The target is an HK97 gp10 family phage protein from Paenibacillus.

Target sequence: MGGKGFDVSGLRKLLGNIRGAKQDTRRFIENCVKELANRLLAKVIPRTPSDSGVLRAGWQLGPVVWEANGSCSVELLNAVDYAPYVEYGHRTVNHMGWVEGRFMLTFSVEELERELPPLLERRLKQYLDRIWR

Starting nanobody, numbered sequentially along the chain: QVQLVESGGGLVQAGGSLRLSCTASGYTKRILIMAWYRQAPGKERELVAAILSGGSAFYADSVKGRFTISRDNTKNTVSLQMDSLKPEDTAVYYCNALRLDIGEIDLEDFWGQGTQVTVSS

Predicted complex (target, then binder):
């Protein structure tokens, strides 16, 4: 099961146009992407069923990746075979019913998205205050 | 998806003032950053000022103390008050907006068509 990447290419373009800021812009963007990924992980784990712990332990963060188009991303994924069925729902063994999905990743992404604007603004303000004295 | 329309450019004598305005329309939710850039003939486009949705403003050194950026989030309008204008401020001024796209978790950028500012000596 794959996670969502975080693409901040528009922010990178803006920061690249600030004279004197270029050396640290890459590190700043990487730190923002890592923070978002860790916040997403912290939201998805409590929503993951805890019956055996295997599924909950299956969440992993991939590496920070820079794309040729200038985007920076980190994937959140769970490689446990049955993770998609827990997320989206499945038919019962007797084929007579349906088990509702838990949407642990989906709801976690939705929550993070609501928090994202003030978080990004705070991090950007802190960074700009340092480089634009 | 987002359209930016600038106004307020024109011809002014050195020492004078102009006020640029830019209004965003279309899908304007979650515009985190609005900015003004300028491009003089034969030069690269440069960032002049930027303002966050929370009101924090940032300026290029060449305009600090002379230019003031402001923003009205309810009207999605950004303004640039330009005082003590110099011939060096002559350029096409462009409005820029960065919108957070929650579906992609991406900051999309949008640009206006530009407005000419000419400062005569």
């Amino acid at each position: 099961m794959g996670g969502k990447g975080f693409d901040v290419s528009g922010l990178r373009k803006l920061l690249g146009n600030i004279r004197g800021a270029k050396q640290d812009t890459r590190r700043f963007i990487e730190n923002c992407v890592k923070e978002l990924a860790n916040r997403l992980l912290a939201k998805v784990i409590p929503r993951t069923p805890s019956d055996s712990g295997v599924l909950r332990a299956g969440w992993q963060l991939g590496p920070v990746v820079w794309e040729a188009n200038g985007s920076c991303s980190v994937e959140l994924l769970n490689a446990v075979d049955y993770a998609p069925y827990v997320e989206y729902g499945h038919r019962t063994v007797n084929h007579m019913g349906w088990v509702e999905g838990r949407f642990m990743l989906t709801f976690s992404v939705e929550e993070l998205e609501r928090e994202l604007p003030p978080l990004l603004e705070r991090r950007l303000k802190q960074y700009l205050d340092r480089i634009w004295r | 998806q987002v359209q930016l329309v600038e106004s307020g450019g024109g011809l002014v004598q050195a020492g004078g003032s102009l006020r640029l305005s830019c209004t965003a329309s279309g899908y304007t939710k979650r515009i985190l950053i609005m900015a003004w850039y300028r491009q003089a003939p034969g030069k690269e486009r440069e960032l002049v000022a930027a303002i966050l949705s929370g009101g924090s403003a940032f300026y290029a050194d060449s305009v600090k103390g002379r230019f003031t950026i402001s923003r009205d989030n309810t009207k999605n309008t950004v303004s640039l008050q330009m005082d003590s204008l110099k011939p060096e401020d002559t350029a096409v001024y462009y409005c820029n907006a960065l919108r957070l796209d929650i579906g992609e978790i991406d900051l999309e950028d949008f640009w206006g068509q530009g407005t000419q500012v000419t400062v005569s000596s």

All structures and outcomes here were computed, not measured in experiments.

## Variant 1: L52F/L100D

L52F/L100D was predicted to bind worse than the starting nanobody. In CDR2, L52 had rested against target E121, L124 and K125, while L100 in CDR3 covered target L116 and P117. The variant could not be placed reliably. A bulkier ring or a charge on a nonpolar patch could each have been responsible.

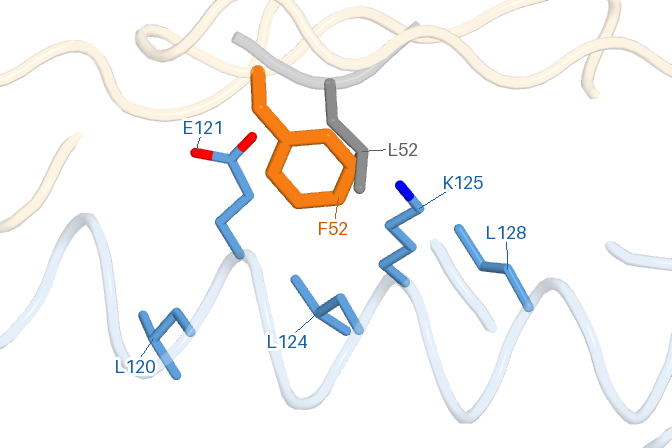
L52F beside target E121, L124 and K125, with the old side chain gray, the new one orange and target residues blue. Dashes in these pictures mark polar contacts in a single prediction; the description keeps to bonds found in a majority of the models.

## Variant 2: L107Y

The CDR3 change L107Y also gave worse predicted binding. L107 had touched target L11 and made a backbone hydrogen bond with target G10. With tyrosine, no dependable binding mode emerged, suggesting that a large ring fitted poorly where the two backbones ran so close.

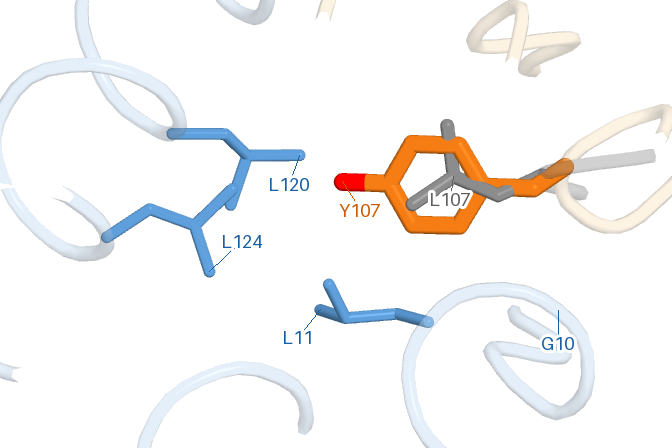
L107Y near target G10, L11, L120 and L124.

## Variant 3: I105Y/L107W

With I105Y/L107W, the nanobody was predicted to bind worse. These CDR3 residues had lain against target F6 and L11, respectively, and the variant's placement was uncertain. Tryptophan may have crowded position 107 as tyrosine seemed to, so little could be concluded about I105Y.

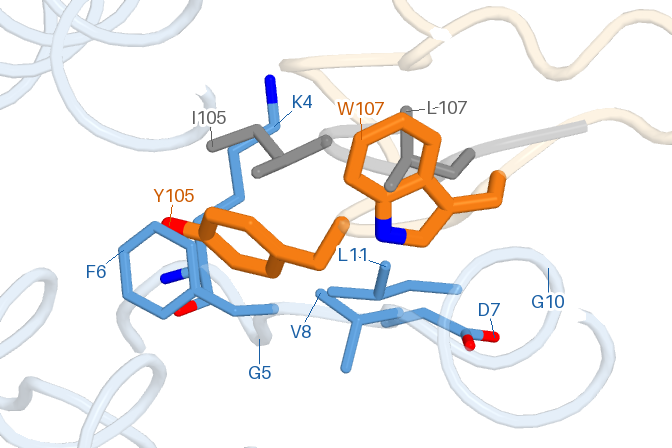
I105Y/L107W laid onto the parent pose, near target F6, G10 and L11.

## Variant 4: L52D/E104H

Predicted binding was worse for L52D/E104H, and no trustworthy complex was found. E104 in CDR3 had only grazed target G5, whereas L52 had substantial contacts. Aspartate at 52 was the likelier cause, since it would put a charge beside hydrophobic target L124 and acidic E121.

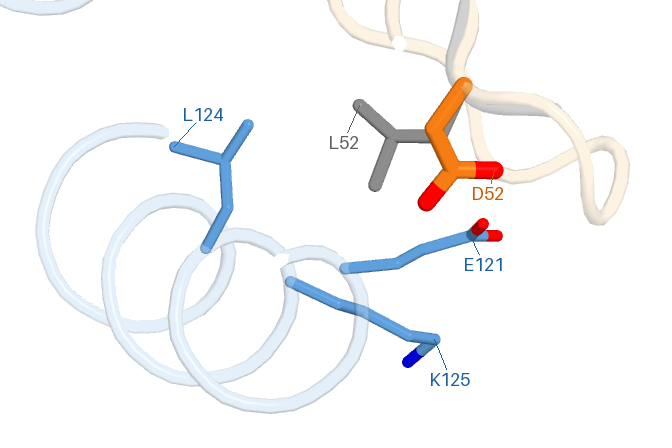
L52D laid onto the parent pose, beside target E121, L124 and K125.

## Variant 5: G103R/D106G

G103R/D106G, both in CDR3, was predicted to bind about as well as the parent sequence, which was retained. G103 had made a backbone hydrogen bond to target K4, which arginine merely brushed. Glycine at 106 removed a negative charge beside target D7, along with most of that contact. Gains and losses may have cancelled.

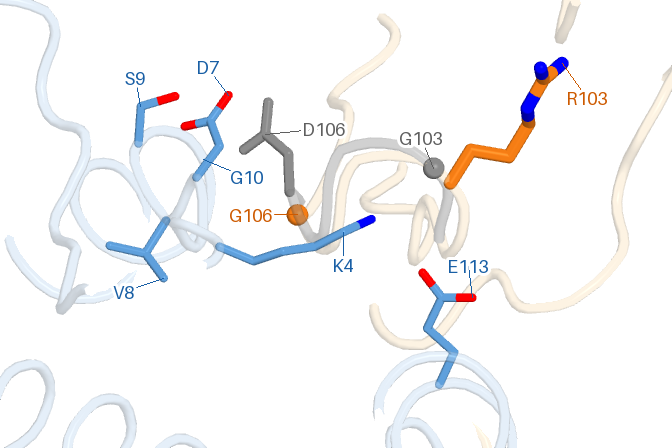
G103R/D106G near target K4, D7 and E113.

## Variant 6: R30N/D106K

R30N/D106K was predicted to bind better and became the parent sequence. In CDR1, N30 settled against target P117, which arginine had hardly reached. K106 kept the contact with target D7 while replacing a like charge with an opposite one. That plausibly helped, although no salt bridge appeared and neither change was tested alone. Binder Y59 also gained a backbone hydrogen bond to target W132.

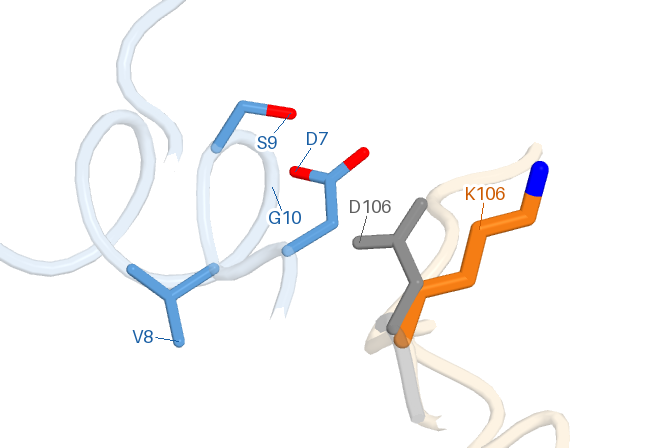
D106K beside target D7, V8, S9 and G10.

## Variant 7: L98V/L107Y

L98V/L107Y worsened predicted binding. In the parent sequence, CDR3 residue L98 touched target G10, L11 and L14, and L107 now made its backbone hydrogen bond with target D7. The variant had no reliable pose. Valine may have been too short, but L107Y had already been unfavorable on its own.

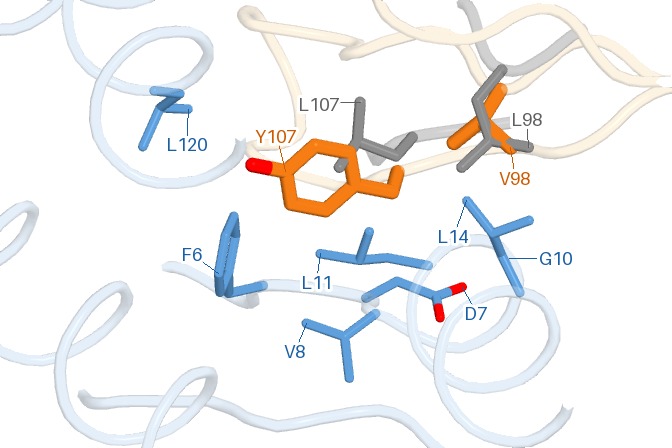
L98V/L107Y near target D7, G10, L11 and L14.

## Variant 8: S53V/L100I

The pair S53V/L100I was predicted to bind better, and both changes were carried forward. At CDR2 position 53, a hydrogen bond to target E121 gave way to packing against the same residue. I100 touched target L116, P117 and L120, just as leucine had, while binder L107 gained contacts with target V8 and L120. A snugger nonpolar fit was possible, but neither change could be credited separately.

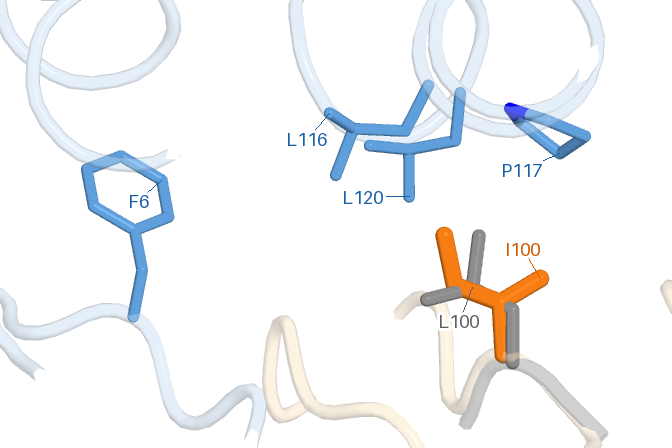
L100I among target F6, L116, P117 and L120.

## Variant 9: I105W

On its own, I105W improved predicted binding, and it entered the parent sequence. Isoleucine had contacted target K4, F6, V109 and E113. Tryptophan kept F6, E113 and a backbone hydrogen bond with target D7, exchanged the others for M1, L112 and L116, and added a hydrogen bond to E113. An indole offers both a broad nonpolar face and an NH donor, which probably suited this mixed surface. Nearby, binder E104 gained a salt bridge with target K4.

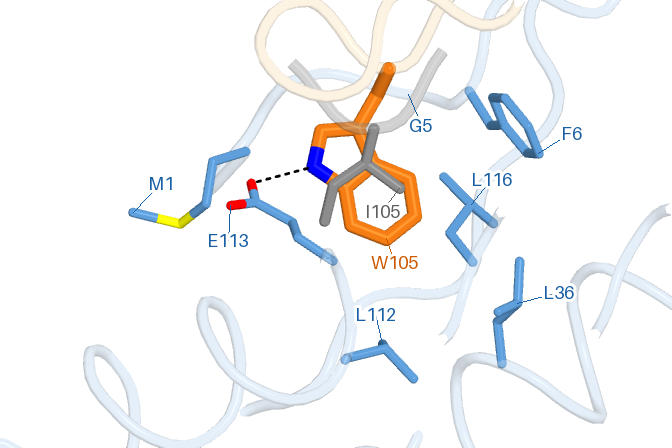
I105W among target M1, F6, L112, E113 and L116.

## Variant 10: A57T

A57T, in CDR2, was predicted to bind far worse. Neither alanine nor threonine touched the target consistently, so direct contacts did not explain the result. Hydrogen bonds from binder Y37 to target N17 and from binder Y59 to target W132 disappeared, hinting that the branched side chain disturbed its surroundings.

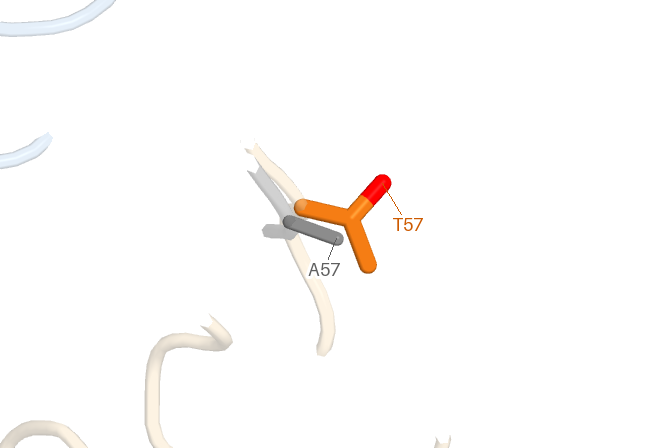
A57T, with no target residue close enough to be drawn.

## Variant 11: L32R

For the CDR1 change L32R, predicted binding was far worse. Leucine had leaned on target E121 and L124, and the arginine variant could not be positioned with confidence. Although arginine can pair with glutamate, this site apparently favored compact nonpolar packing.

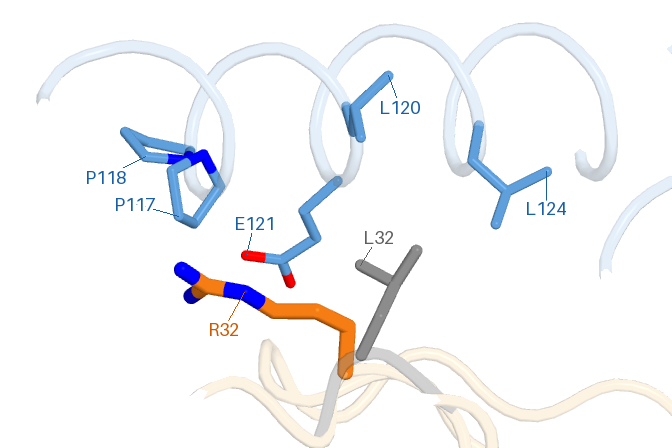
L32R laid onto the parent pose, near target P117, E121 and L124.

## Variant 12: A57T/W105I

A57T/W105I was predicted to bind far worse than the parent sequence. T57 still made no lasting target contact, and the nanobody shifted, with residue 105 leaving the F6 site for target L36, A37, L40, V74 and L76. The single variants had already disfavored both threonine at 57 and isoleucine at 105, and the new contacts evidently did not compensate.

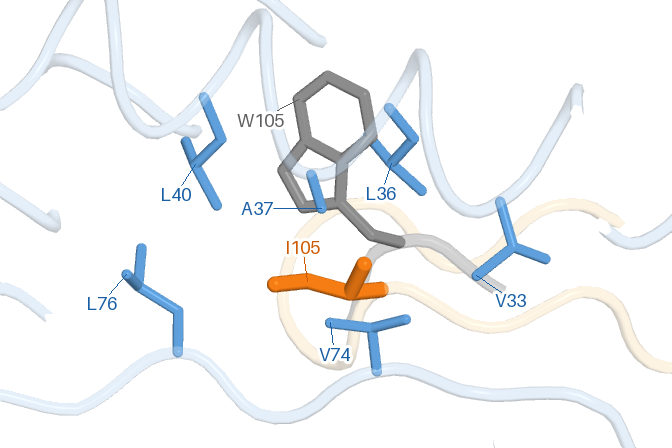
W105I near target L36, L40, V74 and L76, with the old binder laid onto the new pose.

## Variant 13: W105I/L107I

Far worse binding was also predicted for W105I/L107I. Both positions kept their backbone hydrogen bonds with target D7. However, I105 reached only target K4, G5 and F6, losing the E113 hydrogen bond and the packing on L112 and L116. I107 kept target L11 but traded F6 for G10. Losing the indole probably mattered, while the share of L107I remained unknown.

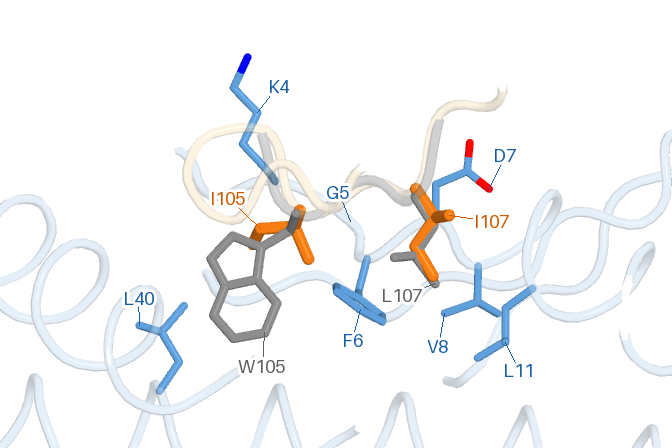
W105I/L107I near target F6, D7 and L11, with the old binder laid onto the new pose.

## Variant 14: A57T/L107Y

Combining A57T/L107Y made predicted binding far worse. A57 had stood clear of the target, while L107 had nestled against target F6 and L11. No convincing complex was obtained, consistent with each change having been unfavorable alone.

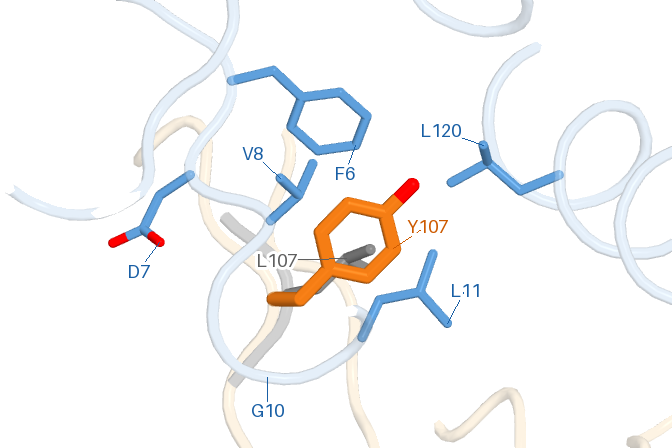
L107Y laid onto the parent pose, near target F6, D7 and L11.

## Variant 15: I33D/F58D

I33D/F58D was predicted to bind far worse, and its placement was unresolved. I33 in CDR1 had covered target L14 and L124, and F58 in CDR2 had lain against target L128, D129 and W132. Aspartates would strip hydrophobic packing from both sites and bring a like charge near D129, though their separate effects were unknown.

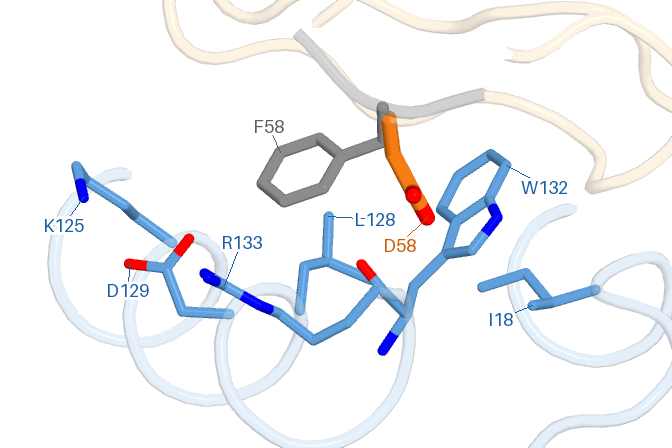
F58D laid onto the parent pose, near target L128, D129 and W132.

## The resulting design

The best design was variant 9, carrying R30N/S53V/L100I/I105W/D106K. It was predicted to bind far better than the starting nanobody, with moderate confidence in the modelled interface.

Final sequence: QVQLVESGGGLVQAGGSLRLSCTASGYTKNILIMAWYRQAPGKERELVAAILVGGSAFYADSVKGRFTISRDNTKNTVSLQMDSLKPEDTAVYYCNALRIDIGEWKLEDFWGQGTQVTVSS

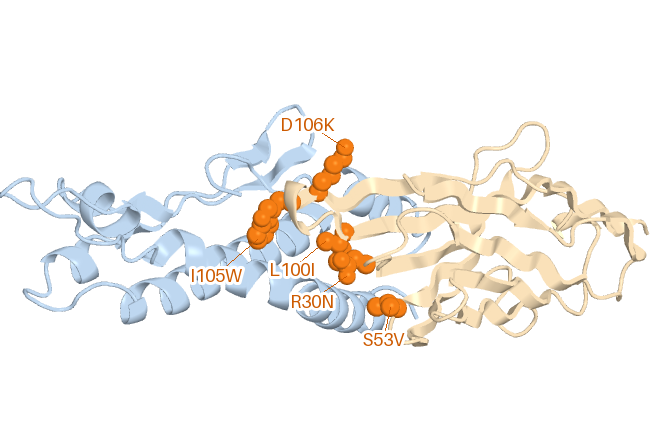
The final complex, with the target pale blue, the binder pale orange and side chains that differ from the start as orange spheres.

The predictions favor a largely hydrophobic binder surface. Binder L32, I33, L52 and F58 covered target L14 and the stretch from E121 to W132, while L98, I100 and L107 covered target F6, L11, L116 and L120. The clearest single gain was tryptophan at 105, which combined nonpolar packing with a hydrogen bond to target E113.

With less direct support, they favor complementary charges: binder K106 near target D7, E104 with target K4, and D109 with target K13. Backbone hydrogen bonds from binder 105 and 107 to target D7 also appear worth preserving.

They disfavor arginine at 32, aromatic rings at 107 and threonine at 57, even though 57 makes no steady contact. Aspartate at 33, 52, 58 or 100 also looks best avoided, although each was tested only alongside another change.